# The Proline Loop: A Nanobody Against a Sugar-Phosphoglycerate Phosphatase

## The proline and its surroundings

The most distinctive residue of this site is a proline, the second of a neighbouring pair on one of the target's loops. The target is glucosyl-3-phosphoglycerate/mannosyl-3-phosphoglycerate phosphatase from Luteitalea, and the sequence shown may be only one domain of it. The binder is a nanobody, numbered here straight along its chain rather than by an antibody scheme. Every structure and every outcome below was computed by a structure prediction model; nobody has measured binding.

Target sequence: MRLIVTDLDGSLIDHDTYLADAARPALDAARAAGVPIVPCSSKTLAEMRRLVVQVDLVPAPLIVENGGALWFPADWPRLPPGTAALGDRSALLILGADVAWLRPRLDLVAAATGTSARGFSRMTDAEVAHRTGLTLDVAALARKRQFSEPFLCEGDEVPLRTLDDAARRVGARVTRGGRFFHLTGDTDKGVAVNVLRACCPPGVRLLGLGDAPNDISLLKAVDDPVIVPGVAGTLHPDLVAALPLASHASSTGPFGWNAAVLDWLVATEPQR

Starting binder sequence: EVQLVESGGGLVQAGGSLRLSCVASGITSSLLFMAWYRQPPGNERDWVATIYSSNIRYADSVKGRFTVSRDNAKNTLYLQMNSLEPEDTATYYCWDVVNRIWGQGTLVTVSS

Predicted complex (target, then binder):
Amino acid sequence: MRLIVTDLDGSLIDHDTYLADAARPALDAARAAGVPIVPCSSKTLAEMRRLVVQVDLVPAPLIVENGGALWFPADWPRLPPGTAALGDRSALLILGADVAWLRPRLDLVAAATGTSARGFSRMTDAEVAHRTGLTLDVAALARKRQFSEPFLCEGDEVPLRTLDDAARRVGARVTRGGRFFHLTGDTDKGVAVNVLRACCPPGVRLLGLGDAPNDISLLKAVDDPVIVPGVAGTLHPDLVAALPLASHASSTGPFGWNAAVLDWLVATEPQR
Amino acid sequence: EVQLVESGGGLVQAGGSLRLSCVASGITSSLLFMAWYRQPPGNERDWVATIYSSNIRYADSVKGRFTVSRDNAKNTLYLQMNSLEPEDTATYYCWDVVNRIWGQGTLVTVSS
């Protein structure tokens, strides 16, 4: 069995256009080969369900909110222990912390660091759309958080390490994705990838693709890691440092993603 | 090679308590992705509880009575079982999700 686990924005999805059109050949080739594609993102389940339809992906597991949960489509063959059925025959495995548990801890982190942190729960859909560049309807989906609280610090720039140290003292974590910090439980993308692998047949081969430091854990958990260059055509230095043996996509975004996936599908094609 | 050894099973009266231990050897995962299962006599293994990183979940039949905890210094996973009922009679197994390894099991018998 072969499986592709991929970050979305800046990897499968073009950073500027928010489209995956350049990756269509690889998406079609993976479908024809029966290779599932598992999106692995900071996005909510609501955002991811919409995206899967827009990109026309075959039903496969979703890793949502930076590893806060694993979602499984109907009739997925093996569910990890502790997975709970949803009303539509899909299932959810919670790996992170409930956002209701996280929100008061954002206040504690803000107090401990002397910052004015403001999370998505305290913003309107319009405010989120304005600050993210998302459309209003997509911003509404991005606000449907279950296992993470994206936030901004108003005022002076606060180092990530300072925020994360404060979060760790209250049992949480802080990571950075683009302009936003994300408060989460003790999980990451790699935790979710490891759990997903454990419910696959022995000898499953995983391709991983990502472009940002929050993908380091994903890329460390797969068999074949690929770093996708950023918009300027350069590799993120933190990824290169953390993953010195990873392959590099030849181009940015979905163009590089497409080529890397096509090459991998050929290189890993079952004998006979 | 990873090995899992359960202990702490035995005979207990209904309403009583037991603490099961699962000791891991040869492991580097620090017991991050673990599950407890039980197999009642003549039945298949049933899920009891999981621990995924910091997230702990329980089967409805044991929720509120059983507690999972972990001691990384001892490479040991615990299952604290309180308010035991005769229906809790089973062989209890720990399972390492990442390494896909079962322990040998420990028998719990709850008498009425």

That proline is P81. In the starting model, the binder's A35, Y37, W47, T50 and Y52 all packed against it. Y52 also hydrogen-bonded to its backbone and reached L93 and L95 on the target, plus V195 on a nearby helix. Around this centre lay three other patches. F33, in the binder's first loop, met the target's V191. S53 and S54, in the second loop, hydrogen-bonded at D186, while N55 beside them bonded to the backbone of G96. R100, in the third loop, bonded to the backbone of A198 and C200.

## The first loop, facing the V191 helix

Trial 1 made two mutations, F33->Y and S54->Y. F33 had packed on V191, and S54 had both hydrogen-bonded to D186 and lain against it. The pair was a poorer predicted binder than the starting design, which stayed in place. The model could not settle on a placement for the variant, so there are no trustworthy new contacts to explain the result.

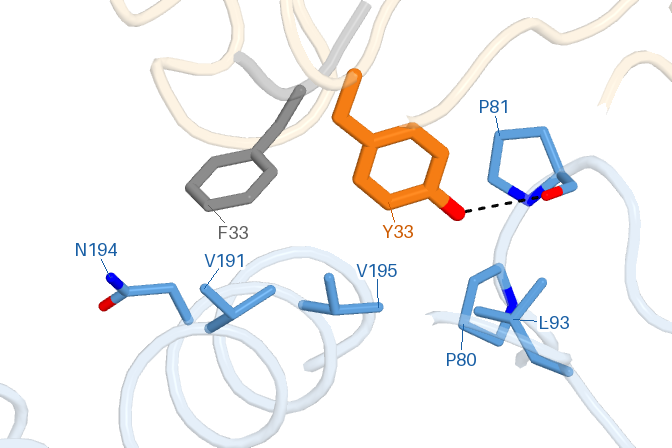
The F33->Y mutation, old side chain gray and new one orange, with the target's P80, P81, L93, V191, N194 and V195 in blue. Each close-up shows one of several predicted models, with close polar atoms joined by dashes; the discussion ignores those that don't recur across predictions.

Trial 2 changed four residues of the starting design: F33->L, A35->E, Y52->S and R100->K. The old side chains had covered V191 (F33), P81 (A35), the P81 backbone with L93, L95 and V195 (Y52), and the backbone of A198 and C200 (R100). Binding was predicted to weaken, and nothing was kept. The binder settled on a different part of the target, where E35 formed a salt bridge with R272, S52 bonded to D263 and packed on D263 and V266, L33 only grazed L262 and V266, and K100 found no lasting partner. Losing the large aromatic Y52 from the proline may have helped loosen the original placement, though four changes came together.

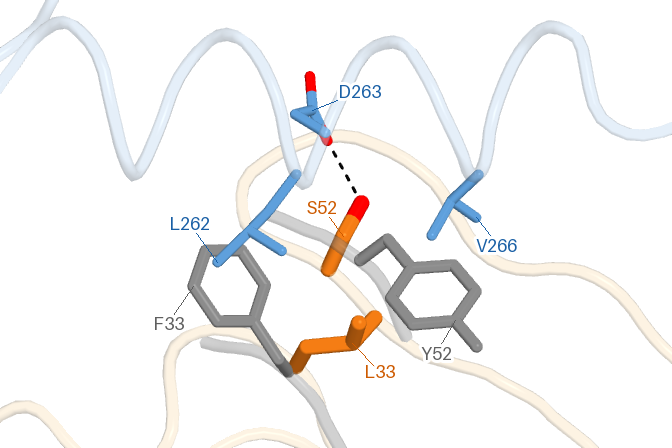
The Y52->S and F33->L mutations, with the old binder laid onto the new pose, near the target's L262, D263 and V266.

Trial 3 also started from the original design, with F33->Y, A35->M, S54->V and R100->K. These positions had served V191, P81, D186 and the A198 and C200 backbone, respectively. The combination was again predicted to bind less well, and the starting design remained the best design so far. No reliable placement emerged. One plausible contributor is V54, whose side chain cannot hydrogen-bond to D186 as serine's did, but the trial cannot separate it from the other three.

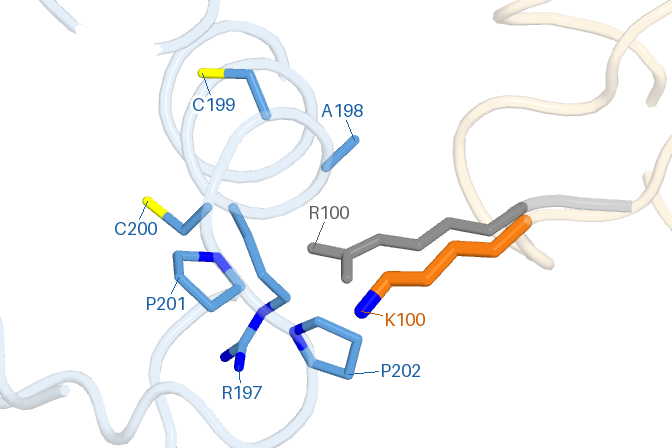
The R100->K mutation, laid onto the earlier design's pose, near the target's R197, A198, C199, C200, P201 and P202.

Trial 4 paired L32->K with F33->Y. L32 had no lasting contact with the target, while its neighbour F33 packed on V191. This version was a better predicted binder than the starting design, so both mutations were carried forward. Y33 now hydrogen-bonded to N194 and packed on it, whereas K32 still touched nothing consistently. Tyrosine's added hydroxyl probably suits polar N194, although the pair was tested together and the gain cannot be assigned to either one.

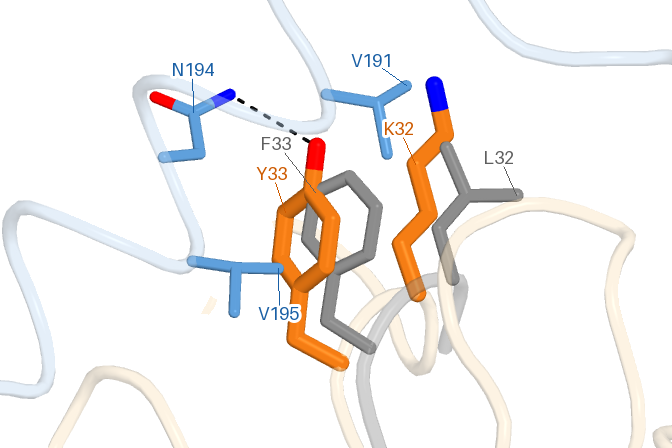
The F33->Y and L32->K mutations, near the target's V191, N194 and V195.

## The second loop, around D186

Trial 5 took the best design so far and made Y33->F, Y52->N, S54->D and V97->K. Y33 had been bonding to N194, Y52 was holding P81 and its hydrophobic neighbours, S54 was bonding to D186, and V97 in the third loop made only slight contact with P81 and A198. Predicted binding fell sharply, and none of the four was kept. With no dependable placement, the contacts cannot say why. A likely contributor is D54, which would bring a negative charge towards the target's own negative D186.

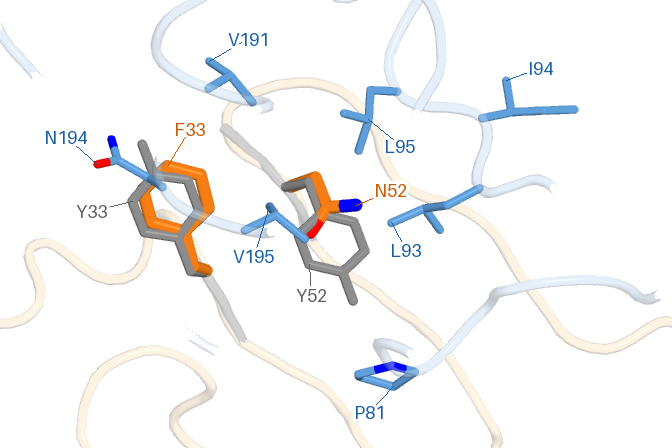
The Y52->N and Y33->F mutations, laid onto the earlier design's pose, near the target's P81, L93, I94, L95, V191, N194 and V195.

Trial 6 tested S54->Y alone on the best design so far. S54 was still hydrogen-bonding to D186 and packing on it. The single mutation was predicted to strengthen binding, and Y54 was kept. The binder shifted: Y54 packed on A97, W101, G185 and D186 and bonded to the backbone of G171 and D186, while K32 gained a salt bridge with D186. Y33 exchanged N194 for the backbone of D186, and Y52 let go of V195. Tyrosine's greater size probably let it cover more of this patch than serine could. The comparison with trial 1 is instructive, because that weaker design differed from this one only in having L32 instead of K32. In the company of Y33 and Y54, then, the lysine itself was predicted to help.

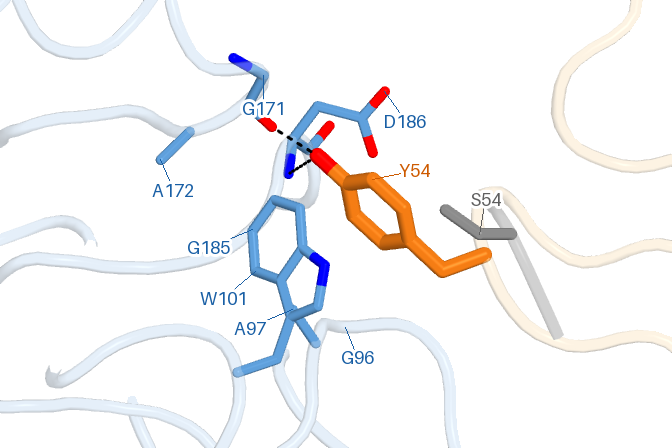
The S54->Y mutation, with the old binder laid onto the new pose, near the target's G96, A97, W101, G171, A172, G185 and D186.

Trial 7 changed K32->G and S53->T. K32 held its salt bridge with D186 while sitting close to the target's R173, a like charge; S53 only lightly touched L95 and D186. The double mutant was a far poorer predicted binder and was set aside. The model gave no firm placement. Glycine has no charge to offer D186, which may account for much of the loss, but threonine's share is unknown.

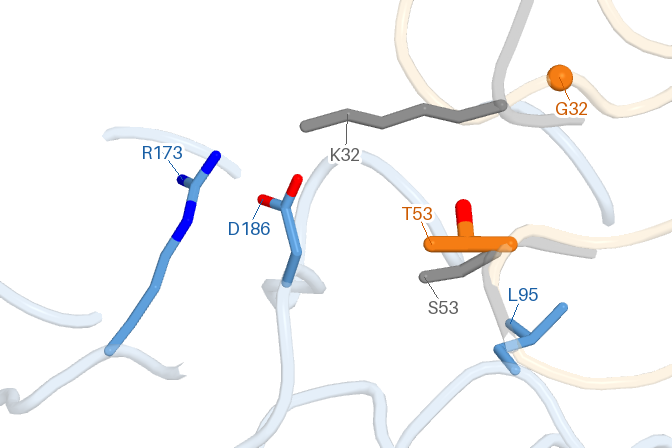
The K32->G and S53->T mutations, near the target's L95, R173 and D186.

## The third loop, along N194 to C200

Trial 8 introduced T28->N, S30->N, V98->L and N99->K. Of the old residues, only V98 had a steady contact, packing on N194. The four together were predicted to improve binding, and all were carried forward. L98 packed on both N194 and V195, A35 lay against P81, S53 packed on D186, and R100 bonded to the backbone of R197. In exchange, K32 kept its salt bridge but lost its packing on D186, Y33 lost its bond to that residue's backbone, and Y54 moved off W101. Leucine's slightly larger hydrophobic side chain may explain the added reach to V195. N28, N30 and K99 had no steady target contact, and their individual effects are unknown.

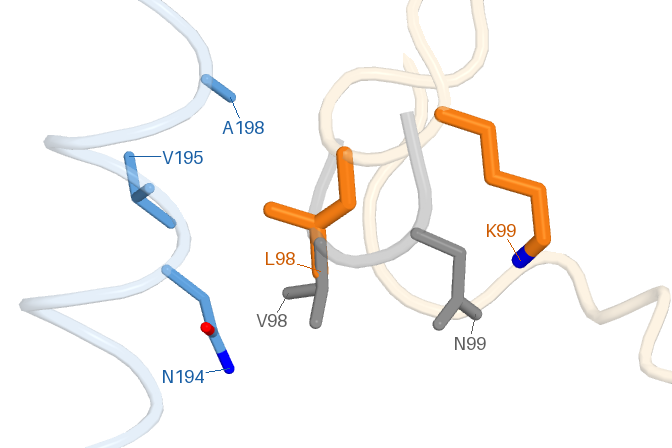
The V98->L and N99->K mutations, near the target's N194, V195 and A198.

Trial 9 altered one residue of the best design so far, K99->R. K99 touched nothing on the target. Even so, binding was predicted to be much weaker, and K99 stayed. R99 made no steady contact either, but elsewhere Y52 lost its bond to the P81 backbone and its packing on L93, and S53 lost its bond to D186. Both side chains are positively charged, so charge alone does not explain the drop, and the contacts do not show how position 99 caused it.

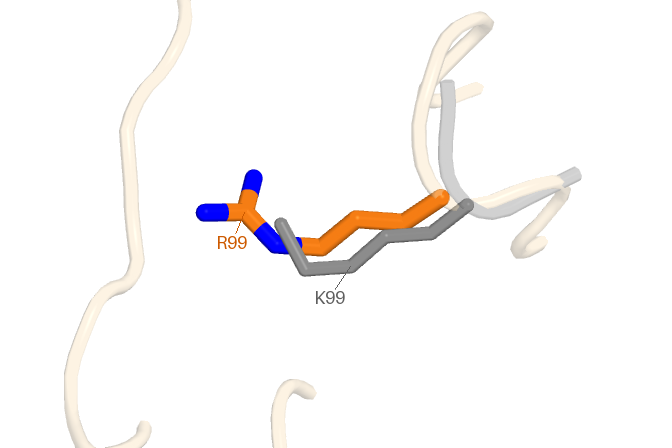
The K99->R mutation, with no target residue close enough to be drawn.

## Back to the centre: Y52, S53 and W95

Trial 10 combined A35->P, Y52->N, S53->R and W95->F. A35 packed on P81; Y52 bonded to the P81 backbone and packed on L93 and L95; S53 bonded to D186 and packed on it; W95 made no steady target contact. The result was a much poorer predicted binder, and the best design so far was unchanged. P35 still met P81, and R53 formed a salt bridge with D186 despite lying near the like-charged R173. N52, however, bonded to the backbone of I94 instead of P81, and N55 lost G96. Asparagine is smaller than tyrosine and not aromatic, which probably cost packing at the centre, though the other changes may also have contributed.

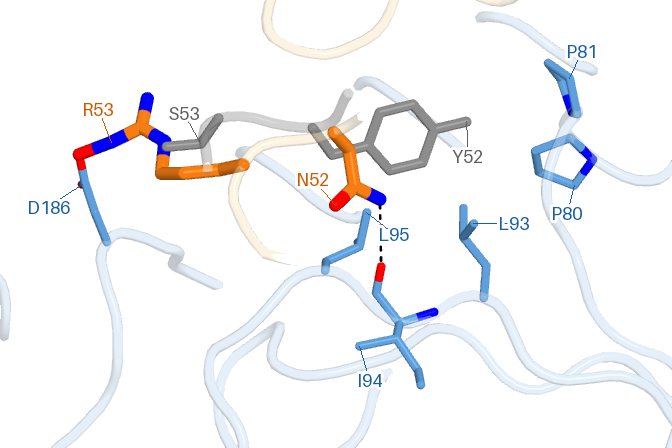
The Y52->N and S53->R mutations, near the target's P80, P81, L93, I94, L95 and D186.

Trial 11 tried W95->L by itself. The tryptophan again had no steady contact with the target. The loss in predicted binding was large, and W95 was retained. L95 did not touch the target either, yet Y52 lost its bond to the P81 backbone and its packing on L93, while Y33 moved from V191 to V195 and the P81 backbone. Leucine lacks tryptophan's size and aromatic ring, so W95 may matter indirectly, but the contacts do not show the route.

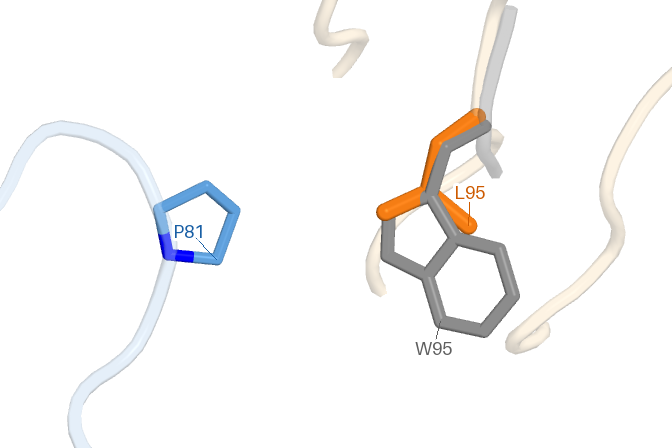
The W95->L mutation, near the target's P81.

Trial 12 replaced four residues: K32->Y, S53->R, Y54->K and N55->T. K32 had its salt bridge with D186, S53 bonded to and packed on the same residue, Y54 now only brushed it, and N55 bonded to the G96 backbone. This set was predicted to bind far less well and was dropped. No placement could be trusted. Neutral Y32 cannot replace the lysine's salt bridge, a possible part of the loss, although R53 and K54 brought positive charges of their own.

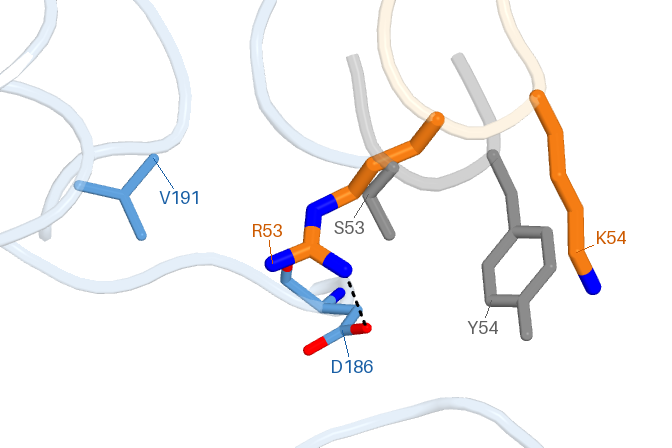
The S53->R and Y54->K mutations, near the target's D186 and V191.

## The backbone contacts: R100 and N55

Trial 13 made the single mutation R100->Y. The arginine bonded to the backbone of R197, A198 and C200 and packed on A198. Replacing it was predicted to weaken binding greatly, so R100 stayed. Y100 packed on R197 and A198 but bonded only to the backbone of N194. A35 lost P81 and S53 lost D186, even as K32, Y33 and Y54 gained contacts. Arginine's long side chain, with several hydrogen-bonding groups, seems better suited to this stretch of backbone.

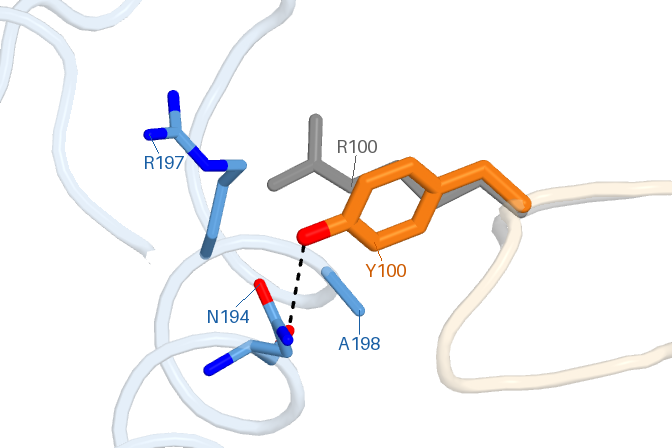
The R100->Y mutation, with the old binder laid onto the new pose, near the target's N194, R197 and A198.

Trial 14 changed only N55->T. N55 bonded to the backbone of G96. The mutant was a far poorer predicted binder, and the asparagine was kept. T55 made just slight contact with I94 and G96, and S53 lost its bond to D186. Threonine is without asparagine's amide group, which probably explains the missing bond at G96.

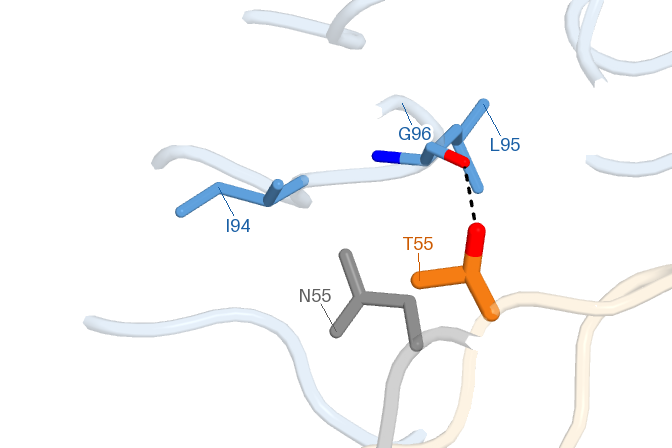
The N55->T mutation, near the target's I94, L95 and G96.

Trial 15 joined S53->N with R57->F. S53 bonded to D186 and packed on it, while R57 lightly touched G82 and A84. Together they were predicted to do serious harm to binding, and neither was kept. N53 bonded to the backbone of D186, and F57 packed on G82 and L93, a real gain in hydrophobic contact. But A35 and T50 lost P81, and R100 lost its bond to the A198 backbone. The larger asparagine may fit less well beside D186, but the two mutations cannot be told apart.

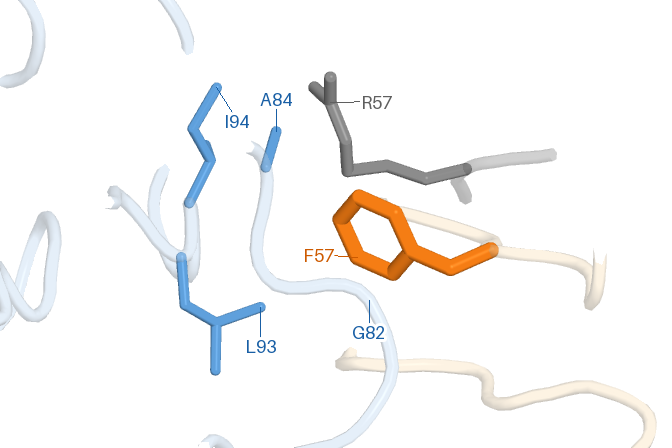
The R57->F mutation, near the target's G82, A84, L93 and I94.

Trial 16 paired Y52->I with N55->R. Y52 bonded to the P81 backbone and packed on L93 and L95; N55 bonded to the G96 backbone. Predicted binding dropped steeply, and the best design so far stood. I52 still packed on L93 and L95, and R55 packed on I94 and formed a salt bridge with D98, yet S53 lost D186 altogether. Isoleucine's side chain cannot hydrogen-bond, so the link to the P81 backbone went missing, one likely part of the loss.

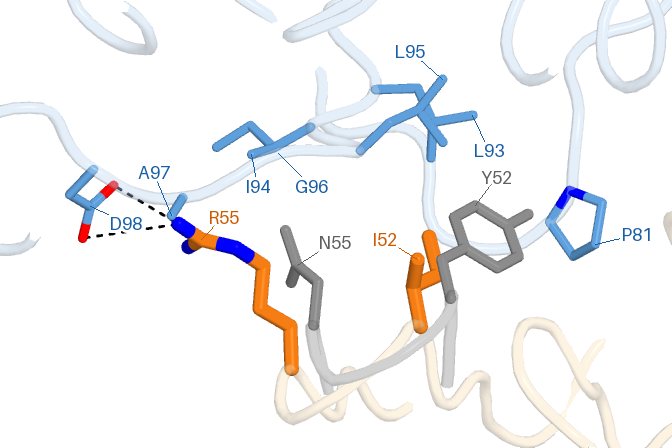
The Y52->I and N55->R mutations, near the target's P81, L93, I94, L95, G96, A97 and D98.

## The design that stands

The overall best is the design reached in trial 8. It carries T28->N, S30->N, L32->K, F33->Y, S54->Y, V98->L and N99->K, and it is predicted to bind far better than the starting design.

Best binder sequence: EVQLVESGGGLVQAGGSLRLSCVASGINSNLKYMAWYRQPPGNERDWVATIYSYNIRYADSVKGRFTVSRDNAKNTLYLQMNSLEPEDTATYYCWDVLKRIWGQGTLVTVSS

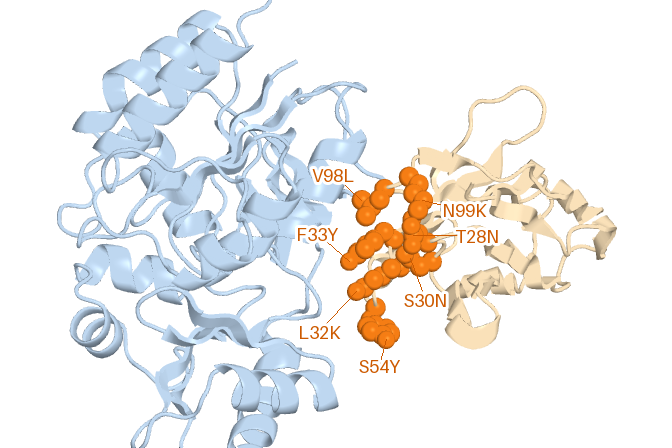
The whole complex, target in pale blue and binder in pale orange, with side chains that differ from the start shown as orange spheres.

## What this target wants from a binder

The predictions favor a compact, partly aromatic centre on P81. Y52 looks valuable because it combines a hydrogen bond to the P81 backbone with packing on L93 and L95. Serine, asparagine and isoleucine each came with poorer predictions, though always alongside other mutations. A35 suits the space beside the proline; glutamate, methionine and proline there also appeared only in weaker combinations. Y37, W47 and T50 complete this contact and were never varied.

At D186, the predictions favor a positive charge from K32 and a small polar S53. The case for K32 is the firmer one, because the comparison of trials 1 and 6 isolates it; S53 was never changed alone. Y54 helped as a single mutation, even though its contact in the best design is light. Tyrosine at position 33 fared well alongside K32, but its separate effect is unknown. An acidic residue facing D186 is best avoided.

At the edges, single mutations support N55 for the G96 backbone and R100 for the backbone of R197, A198 and C200. L98 adds hydrophobic contact with N194 and V195, but it arrived in a group.

Finally, the predictions favor leaving W95 and K99 alone. Neither has a steady contact with the target, yet a single change at either was predicted to cost a great deal. New contacts are not enough by themselves, either: several weaker variants gained a salt bridge or fresh packing while losing hold of P81, G96 or D186. A new mutation is best judged by whether those anchors survive it.